# Designing a minibinder against a bacterial acylphosphatase

The target, acylphosphatase: MTNAEQTPDQAEDRAARVVVTGEVQGVSYRESCRRAAESRGVAGWVRNTETGTVEALFVGPGAAVDAMIDWCRTGPPAAEVAGVHVEPSDESAPDAGFTVR

The starting minibinder, 88 residues long: MEEIIREAEEAYERGGKEFYYPKKPLSKQFDLQFKRFKKEAEKLGADEIIKEIEKRIEEAKKAPPEEQKKKYYILFALLAILARLLSQ

Folding the sequences together gives this model.
């Protein structure tokens, strides 16, 4: 039994690099981000930075990447997001799936 | 630093609809974020960047209220870009 739930291969993947500012560390942001990305089939990674931001790479179908960017604006319940800075990227996901770094 | 500032201003122009209104004042939210940024920047010897940001914070505080929101949004974008560069 296989779960072959895939969109057509004609869609071009899009990559976005995101930095989230605000009260976003220590509030389960990274784990919530991973769960949200996995539920949307978005690959990439998320990490806390030494300067107190959360940085992520999202790679996947454009609509799914846009949905992840929208999710970042809210984050988990305990977060207070001040801003989401989005840069287009030509990076590939380093691994299949989405990782917390 | 002039090129990074221009990038932050362009990001504001592109993403004006994507800014949030945090429950706390923007100045307080930025001060909390900048405090952590400053510690890391000092370790890397980036004192000129710190001084430039501090100058722009003072300009934002002195600006008319209707301009302060834009100035703080540009400051948040600037901080995000710099945080990415410093973490490389």
């Amino acid at each position: 039994m296989t779960n072959a739930e895939q969109t057509p291969d004609q869609a071009e993947d899009r990559a976005a690099r995101v930095v989230v500012t605000g009260e976003v560390q220590g509030v389960s942001y990274r784990e919530s981000c991973r769960r949200a990305a996995e539920s949307r089939g978005v690959a990439g990674w998320v990490r806390n930075t030494e300067t107190g931001t959360v940085e992520a790479l999202f790679v996947g179908p454009g609509a799914a990447v846009d949905a992840m960017i929208d999710w970042c604006r809210t984050g988990p319940p305990a977060a207070e997001v001040a801003g989401v800075h989005v840069e287009p990227s030509d990076e590939s996901a380093p691994d299949a799936g989405f990782t917390v770094r | 630093m002039e090129e990074i500032i221009r990038e932050a201003e362009e990001a504001y122009e592109r993403g004006g609809k994507e800014f949030y209104y945090p429950k706390k004042p923007l100045s307080k939210q930025f001060d909390l974020q900048f405090k952590r940024f400053k510690k890391e920047a000092e370790k890397l010897g980036a004192d000129e960047i710190i001084k430039e940001i501090e100058k722009r914070i003072e300009e934002a505080k002195k600006a008319p209220p209707e301009e302060q929101k834009k100035k703080y949004y540009i400051l948040f974008a600037l901080l995000a870009i710099l945080a990415r560069l410093l973490s490389q």

The site spans the target's strands, including Val19, Thr21, Arg47 and His85, and the loops around Glu23, Thr51 and Glu80. The binder meets it mainly with helices 2 and 4 and the loop before helix 2. All structures and outcomes here are computed predictions, not measurements.

Each round changes the binder's parent sequence, the best design so far. Target residues are marked as such below.

## Round 1: Q29R/E40R/A80V

Gln29 hydrogen-bonds to target Glu80, Glu40 rests on target Glu50 and Thr51, and Ala80 on target Val19 and His85. What do two arginines and a valine do?

The variant scores below the parent sequence, which is kept. It has no reliable modelled placement, so contacts cannot explain the loss.

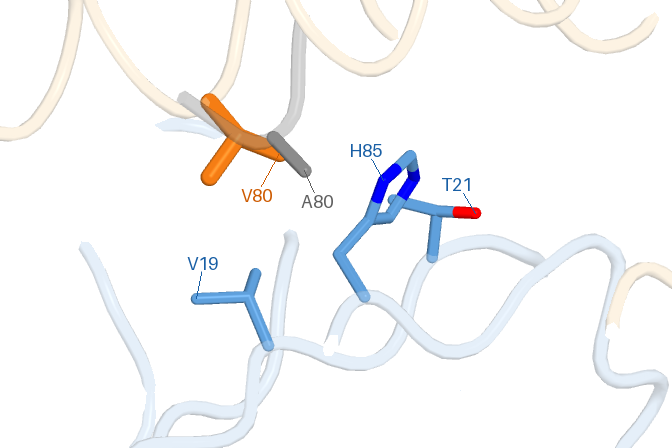
A80V beside target Val19, Thr21 and His85, with the old side chain gray, the new one orange and target residues blue. These views use one predicted model apiece and draw its polar contacts as dashes; the text follows the consensus of the predictions, so the two can differ.

## Round 2: R36F/F76I

Arg36 hydrogen-bonds to target Gln25 and touches target Gly52, while Phe76 covers target Thr21 and Ala82. How does adding one ring and removing another fare?

The pair is predicted to be deleterious and is dropped. The docking is uncertain, though phenylalanine cannot supply arginine's hydrogen bond, and isoleucine may cover less surface.

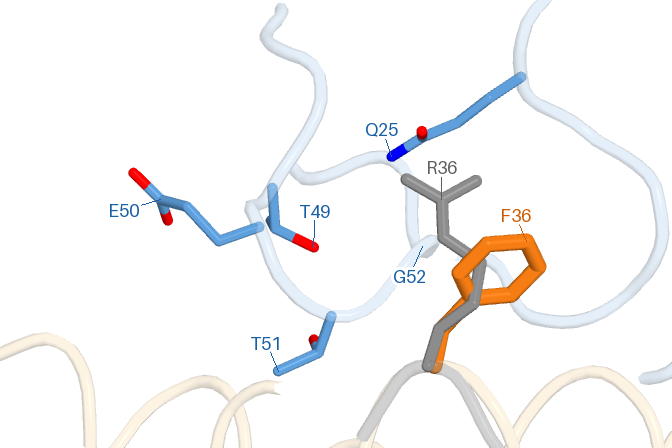
R36F, overlaid on the parent's pose, near target Gln25, Thr51 and Gly52.

## Round 3: K23H/K24R/L32V

Lys24 forms salt bridges with target Glu23 and Glu80, which the binder's Leu32 and Lys23, respectively, only graze. Do fairly conservative changes matter here?

They bring a predicted loss and are discarded. Arginine preserves the charge at 24, and without a dependable complex the cause stays open.

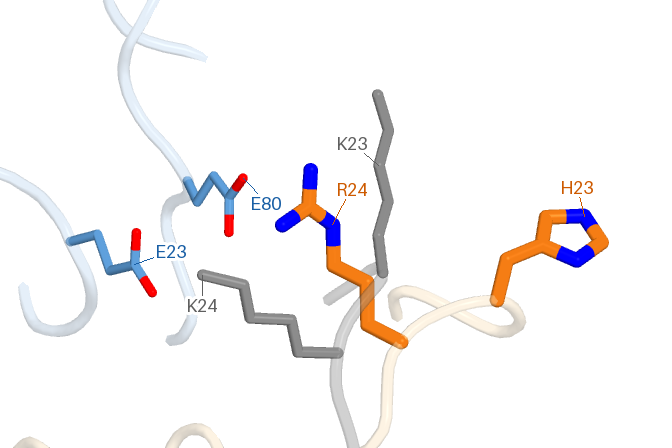
K24R and K23H with target Glu23 and Glu80.

## Round 4: E18N/Q29N/Q33A/A80R

Gln33 hydrogen-bonds to the target backbone at Gly22, Thr51 and Gly52. Glu18 brushes target Arg73, Gln29 bonds to target Glu80, and Ala80 faces target Val19 and His85. What follows from shortening three side chains and lengthening the last?

This is a poorer predicted binder, so the parent stays. No clear placement emerges, but alanine's inability to make Gln33's bonds may contribute.

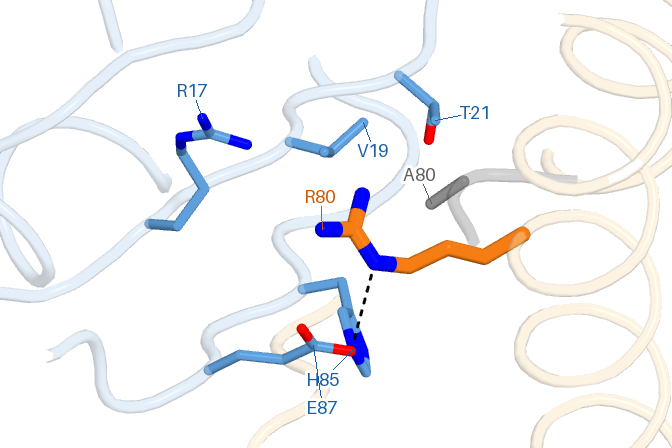
A80R among target Arg17, Val19 and His85.

## Round 5: L32V/Q33F/A80L

Leu32 skims target Glu23, Gln33 bonds to the target backbone, and Ala80 meets target Val19 and His85. Does a more hydrophobic face suit them?

The variant is predicted to bind more weakly and is set aside. Its position is unresolved; a ring at 33 could leave target backbone groups without partners.

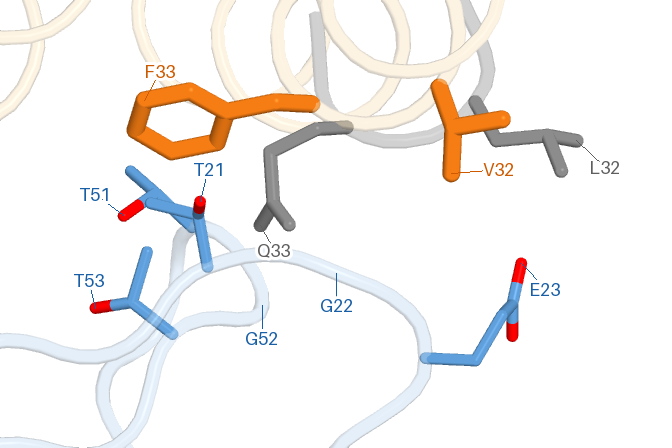
Q33F and L32V near target Gly22, Glu23, Thr51 and Gly52.

## Round 6: Q33R/F37I/E40L/R84Q

Gln33, Phe37 and Glu40 line the target's Thr51 loop, and Arg84 forms salt bridges with target Glu55 and Glu87. What happens when all four are replaced?

The design scores below the parent, which stands. There is no trustworthy pose, although neutral glutamine at 84 necessarily gives up the salt bridges.

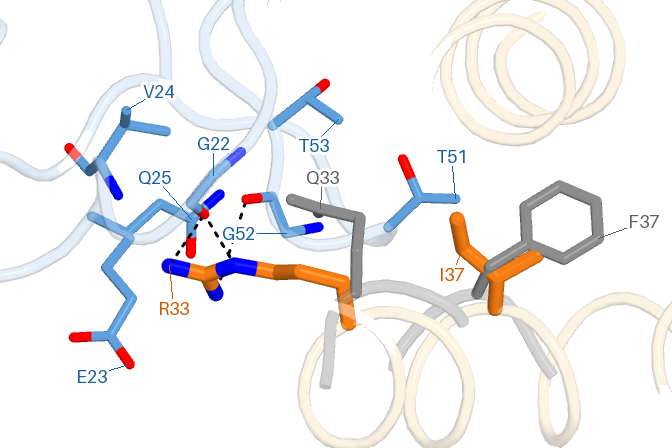
Q33R and F37I by target Gly22, Thr51 and Gly52.

## Round 7: R36L/E40H/S87N

Arg36 contacts target Gln25 and Gly52, Glu40 lies against target Glu50 and Thr51, and Ser87 hydrogen-bonds to target Arg47. How do leucine, histidine and asparagine compare?

They are predicted to be beneficial, and the variant becomes the parent sequence. Asn87 hydrogen-bonds to target Thr49 and Thr51 and, through its backbone, to target Arg47. Leu36 and His40 retain the earlier packing, and Ala83 now meets target Thr51. The added bonds may help, as may removing an acid beside target Glu50.

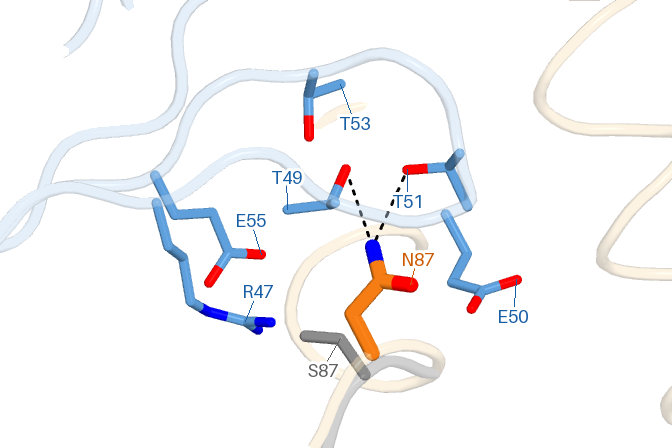
S87N with target Arg47, Thr49 and Thr51.

## Round 8: E7K/F37R/H40N/A83L

Glu7, on helix 1, sits near the like-charged target Glu87, while Phe37, His40 and Ala83 surround target Thr51. What comes of reversing that charge and rebuilding the cluster?

A large predicted loss follows, and the parent is retained. The binder finds no settled position; disrupted packing around target Thr51 may outweigh any relief of repulsion.

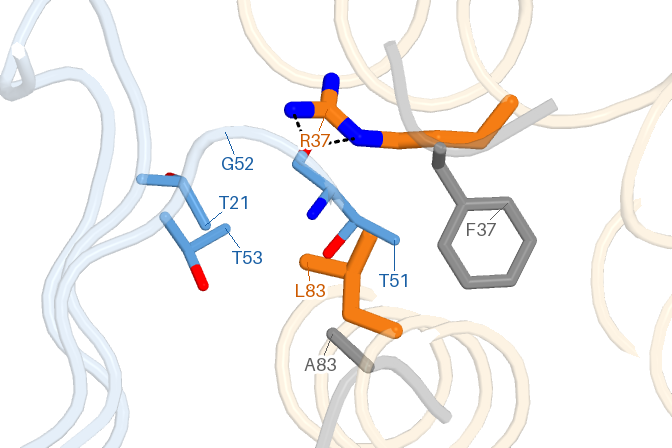
A83L and F37R around target Thr51, Gly52 and Thr53.

## Round 9: H40Y/R84K/N87K

His40 touches target Glu50 and Thr51, Arg84 meets target Val19 and Glu87, and Asn87 bonds to target Arg47, Thr49 and Thr51. Can tyrosine and two lysines serve?

The variant scores far below the parent and is dropped. Its geometry is uncertain, but Lys87 could be repelled by target Arg47.

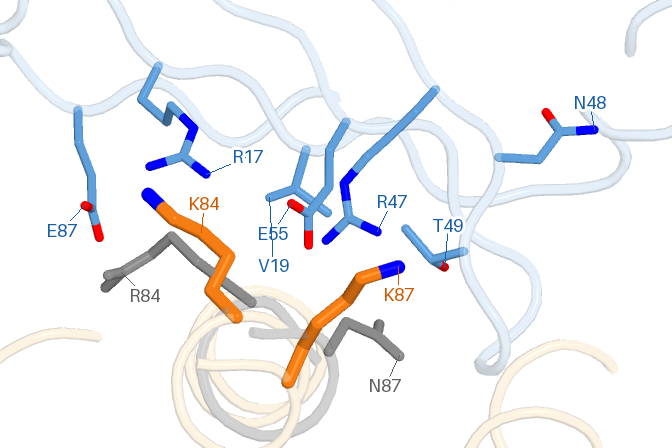
N87K and R84K, overlaid on the parent's pose, near target Arg47, Glu55 and Glu87.

## Round 10: E7H/N87L

Glu7 neighbours target Glu87, and Asn87 holds its hydrogen bonds near the end of helix 4. What if they become histidine and leucine?

The pair is predicted to be strongly deleterious and is not kept. No reliable complex results; leucine is close to asparagine in size, so lost polarity is a plausible cause.

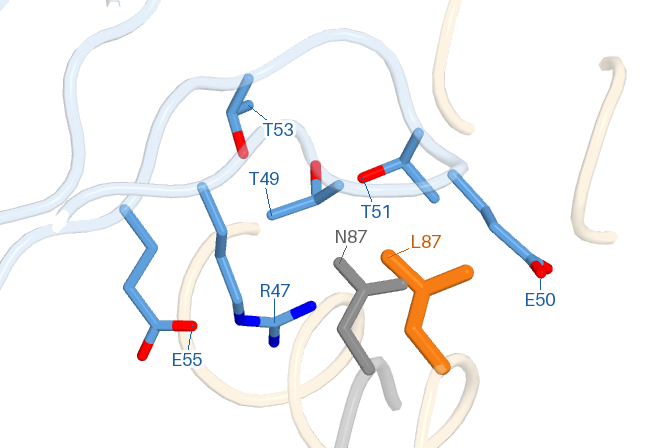
N87L beside target Arg47, Thr49 and Thr51.

## Round 11: F19Q/Y20R/A83T/N87E

Phe19 lightly touches target Arg73, Gly83 and Val84, and Tyr20 rests on target Val81. Ala83 meets target Thr51, and Asn87 bonds to target Arg47, Thr49 and Thr51. How does a more polar set do?

It gives a predicted gain and becomes the parent. The binder's Glu87 forms a salt bridge with target Arg47 and bonds to the backbone of target Glu50. Thr83 hydrogen-bonds to target Thr51, Gln19 bonds to the backbone of target Ala82, and Arg20 makes only glancing contact. Together these apparently outweigh Lys24's lost salt bridge to target Glu80.

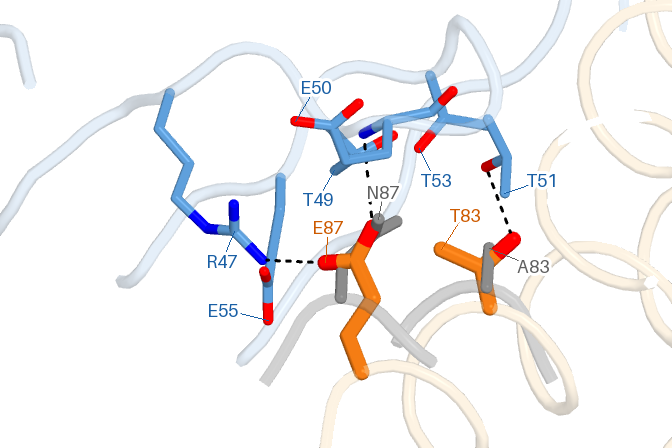
N87E and A83T with target Arg47, Thr49, Glu50 and Thr51.

## Round 12: Q19Y/Q29L

Gln19 bonds to the backbone of target Ala82, while Gln29 now only skirts the target around Glu23 and Glu80. What is the effect of replacing both amides?

The result is a better predicted binder and is carried forward. Tyr19 has no lasting target contact, whereas Leu29 lies against target Glu23 and Glu80. Packing on their side-chain carbons may explain the gain, though neither change is tested alone.

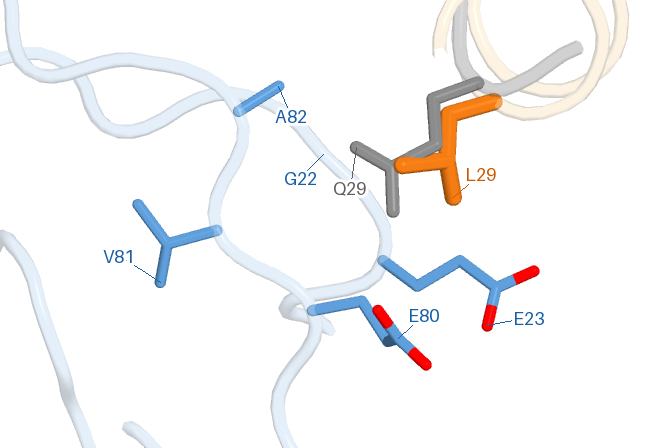
Q29L near target Glu23 and Glu80.

## Round 13: F37H/A80L/R84Y

Phe37 leans on target Thr51, Ala80 on target Val19 and His85, and Arg84 pairs with target Glu55 and Glu87. Do histidine, leucine and tyrosine fit?

Predicted binding is much weaker, so the parent remains. With no credible placement, crowding at 80 and lost charge at 84 are only possibilities.

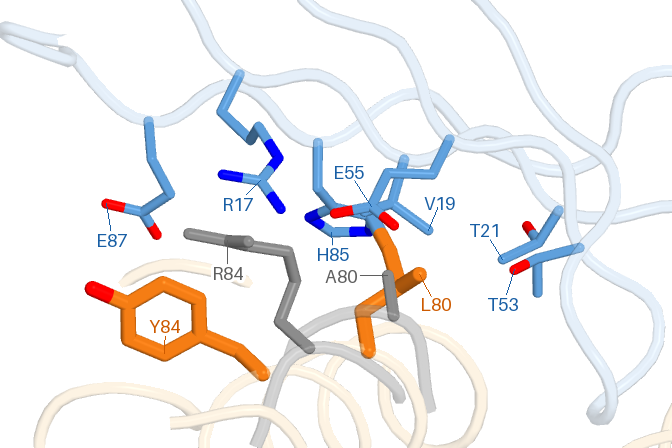
R84Y and A80L by target Val19, Glu55, His85 and Glu87.

## Round 14: R20Y/P64S/R84K

Arg20 now hydrogen-bonds to target Thr74, and Pro64 has no stable target contact. Arg84 rests on target Arg17 and Val19 while bridging target Glu55 and Glu87. How does this trio, which keeps the charge at 84, fare?

It scores below the parent and is discarded. Lys84 retains target Val19 and Glu87 but loses target Arg17 and Glu55, and Tyr20 merely brushes target Ala82. Arginine's broad tip may span the acids better than lysine's.

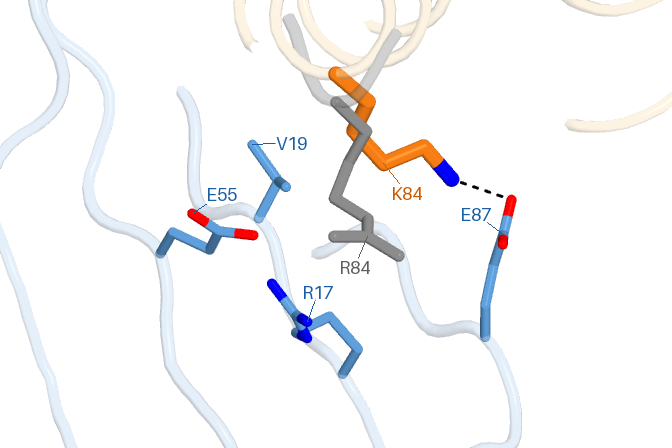
R84K with target Arg17, Val19, Glu55 and Glu87.

## Round 15: H40Y/A80Y

His40 sits on target Glu50 and Thr51, and Ala80 on target Val19 and His85. What do two tyrosines bring?

They bring a large predicted loss and are left behind. Tyr40 keeps the same partners, while Tyr80 adds target Thr21 and a hydrogen bond to target His85. However, the binder's Ile81, Thr83 and Arg84 each lose packing, suggesting that the ring displaces helix 4.

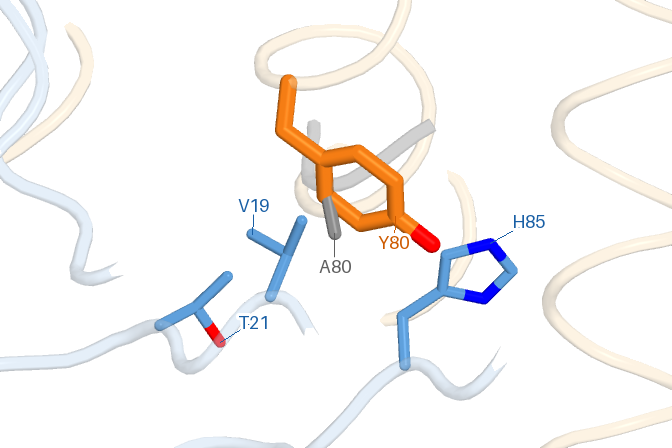
A80Y beside target Val19, Thr21 and His85.

## Round 16: P22I/L29E/F37L

Pro22 contacts target Glu80, Leu29 target Glu23 and Glu80, and Phe37 target Thr51. How are an acid and two branched side chains received?

This far poorer predicted binder is not adopted. Its placement is unclear, but Glu29 would probably be repelled by the target's glutamates.

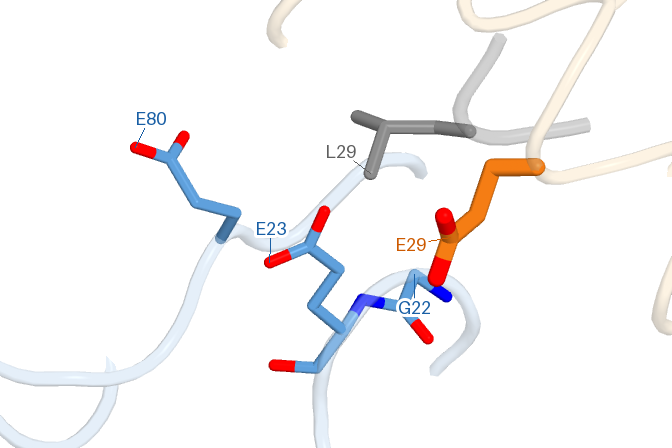
L29E near target Gly22, Glu23 and Glu80.

## Round 17: H40N/R84Y/E87R

His40 touches target Glu50 and Thr51, Arg84 pairs with target Glu55 and Glu87, and the binder's Glu87 with target Arg47. What does rearranging these charges do?

The variant scores far below the parent, which is kept. Asn40 hydrogen-bonds to target Glu50, and Arg87 forms a salt bridge with it but lies near target Arg47. Tyr84 makes no salt bridges, and Thr83 loses packing on target Thr51. The repulsion and losses probably outweigh the new bonds.

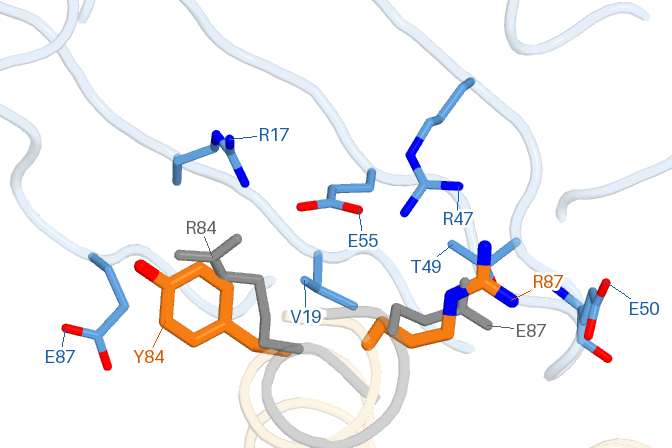
R84Y and E87R among target Arg47, Glu50, Glu55 and Glu87.

## Round 18: P22F/Q33R/I81L/T83K

Pro22 meets target Glu80, Gln33 the target backbone at Gly22 and Gly52, Ile81 target His85, and Thr83 target Thr49 and Thr51. What follows from mostly larger replacements?

They are predicted to be strongly deleterious and are dropped. No firm pose emerges; long cationic chains at 33 and 83 may not fit where shorter polar ones bond.

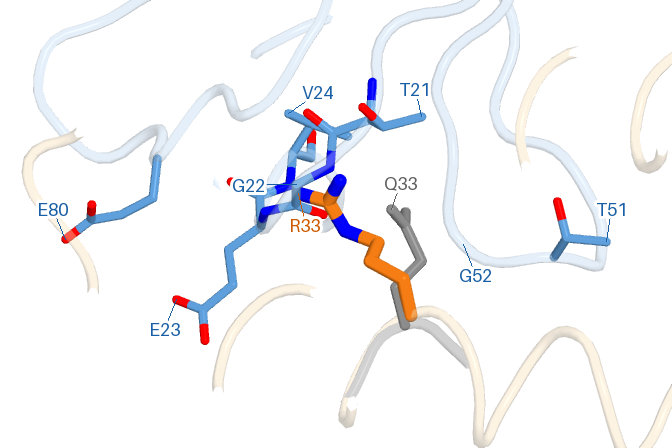
Q33R, overlaid on the parent's pose, near target Thr21, Gly22 and Gly52.

## Round 19: A11L/R20Y/A80T/E87S

Ala11 grazes target His85, Arg20 bonds to target Thr74, Ala80 touches target Val19 and His85, and the binder's Glu87 pairs with target Arg47. How does this combination compare?

It is predicted to bind much more weakly, and the parent stands. Leu11 reaches target His85, Thr80 hydrogen-bonds to it, and Tyr20 spreads over target Arg73 and Val81 to Val84. Yet Ser87 has no steady partner, and Ile81 and Arg84 lose packing, which seems to matter more.

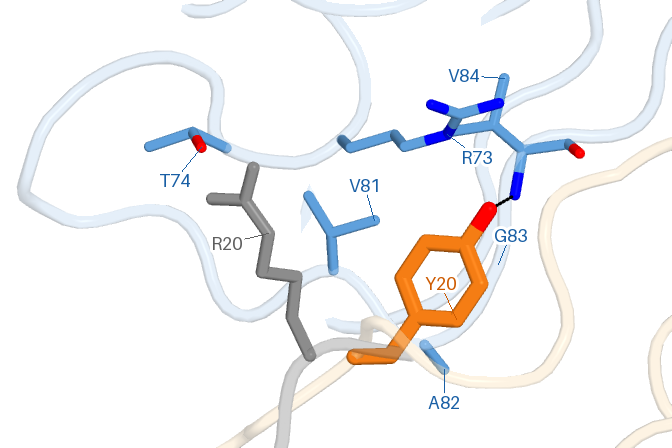
R20Y with target Arg73, Thr74, Val81 and Val84.

## The resulting design

The overall best comes from round 12 and scores far above the start. It carries F19Y/Y20R/Q29L/R36L/E40H/A83T/S87E, and its interface is confidently modelled.

Its sequence: MEEIIREAEEAYERGGKEYRYPKKPLSKLFDLQFKLFKKHAEKLGADEIIKEIEKRIEEAKKAPPEEQKKKYYILFALLAILTRLLEQ

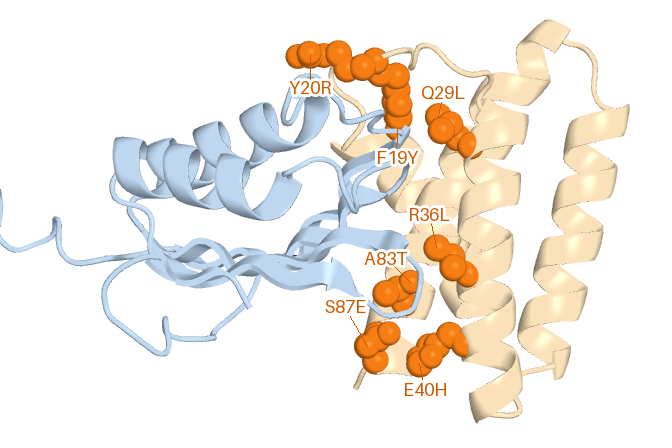
The final complex, with the target pale blue, the binder pale orange and side chains that differ from the start as orange spheres.

## What this target wants from a binder

Because changes always come in groups, preferences at single positions are inferences. On helix 4, the predictions favor Arg84 spanning target Glu55 and Glu87, glutamate at 87 facing target Arg47, and a small hydrogen-bonding threonine at 83. They also favor keeping Phe76, Ala80 and Ile81 against the target's strands.

On helix 2, they favor Gln33 for bonding to the target backbone, leucine at 29 against target Glu23 and Glu80, and Leu36, Phe37 and His40 around target Thr51. In the preceding loop, Lys24 complements target Glu23.

The predictions argue against anything larger than alanine at 80, an acid at 29, a positive or hydrophobic side chain at 87, and replacing Gln33, Phe37 or Arg84. Extra contacts are not favored when they cost helix 4 its close packing.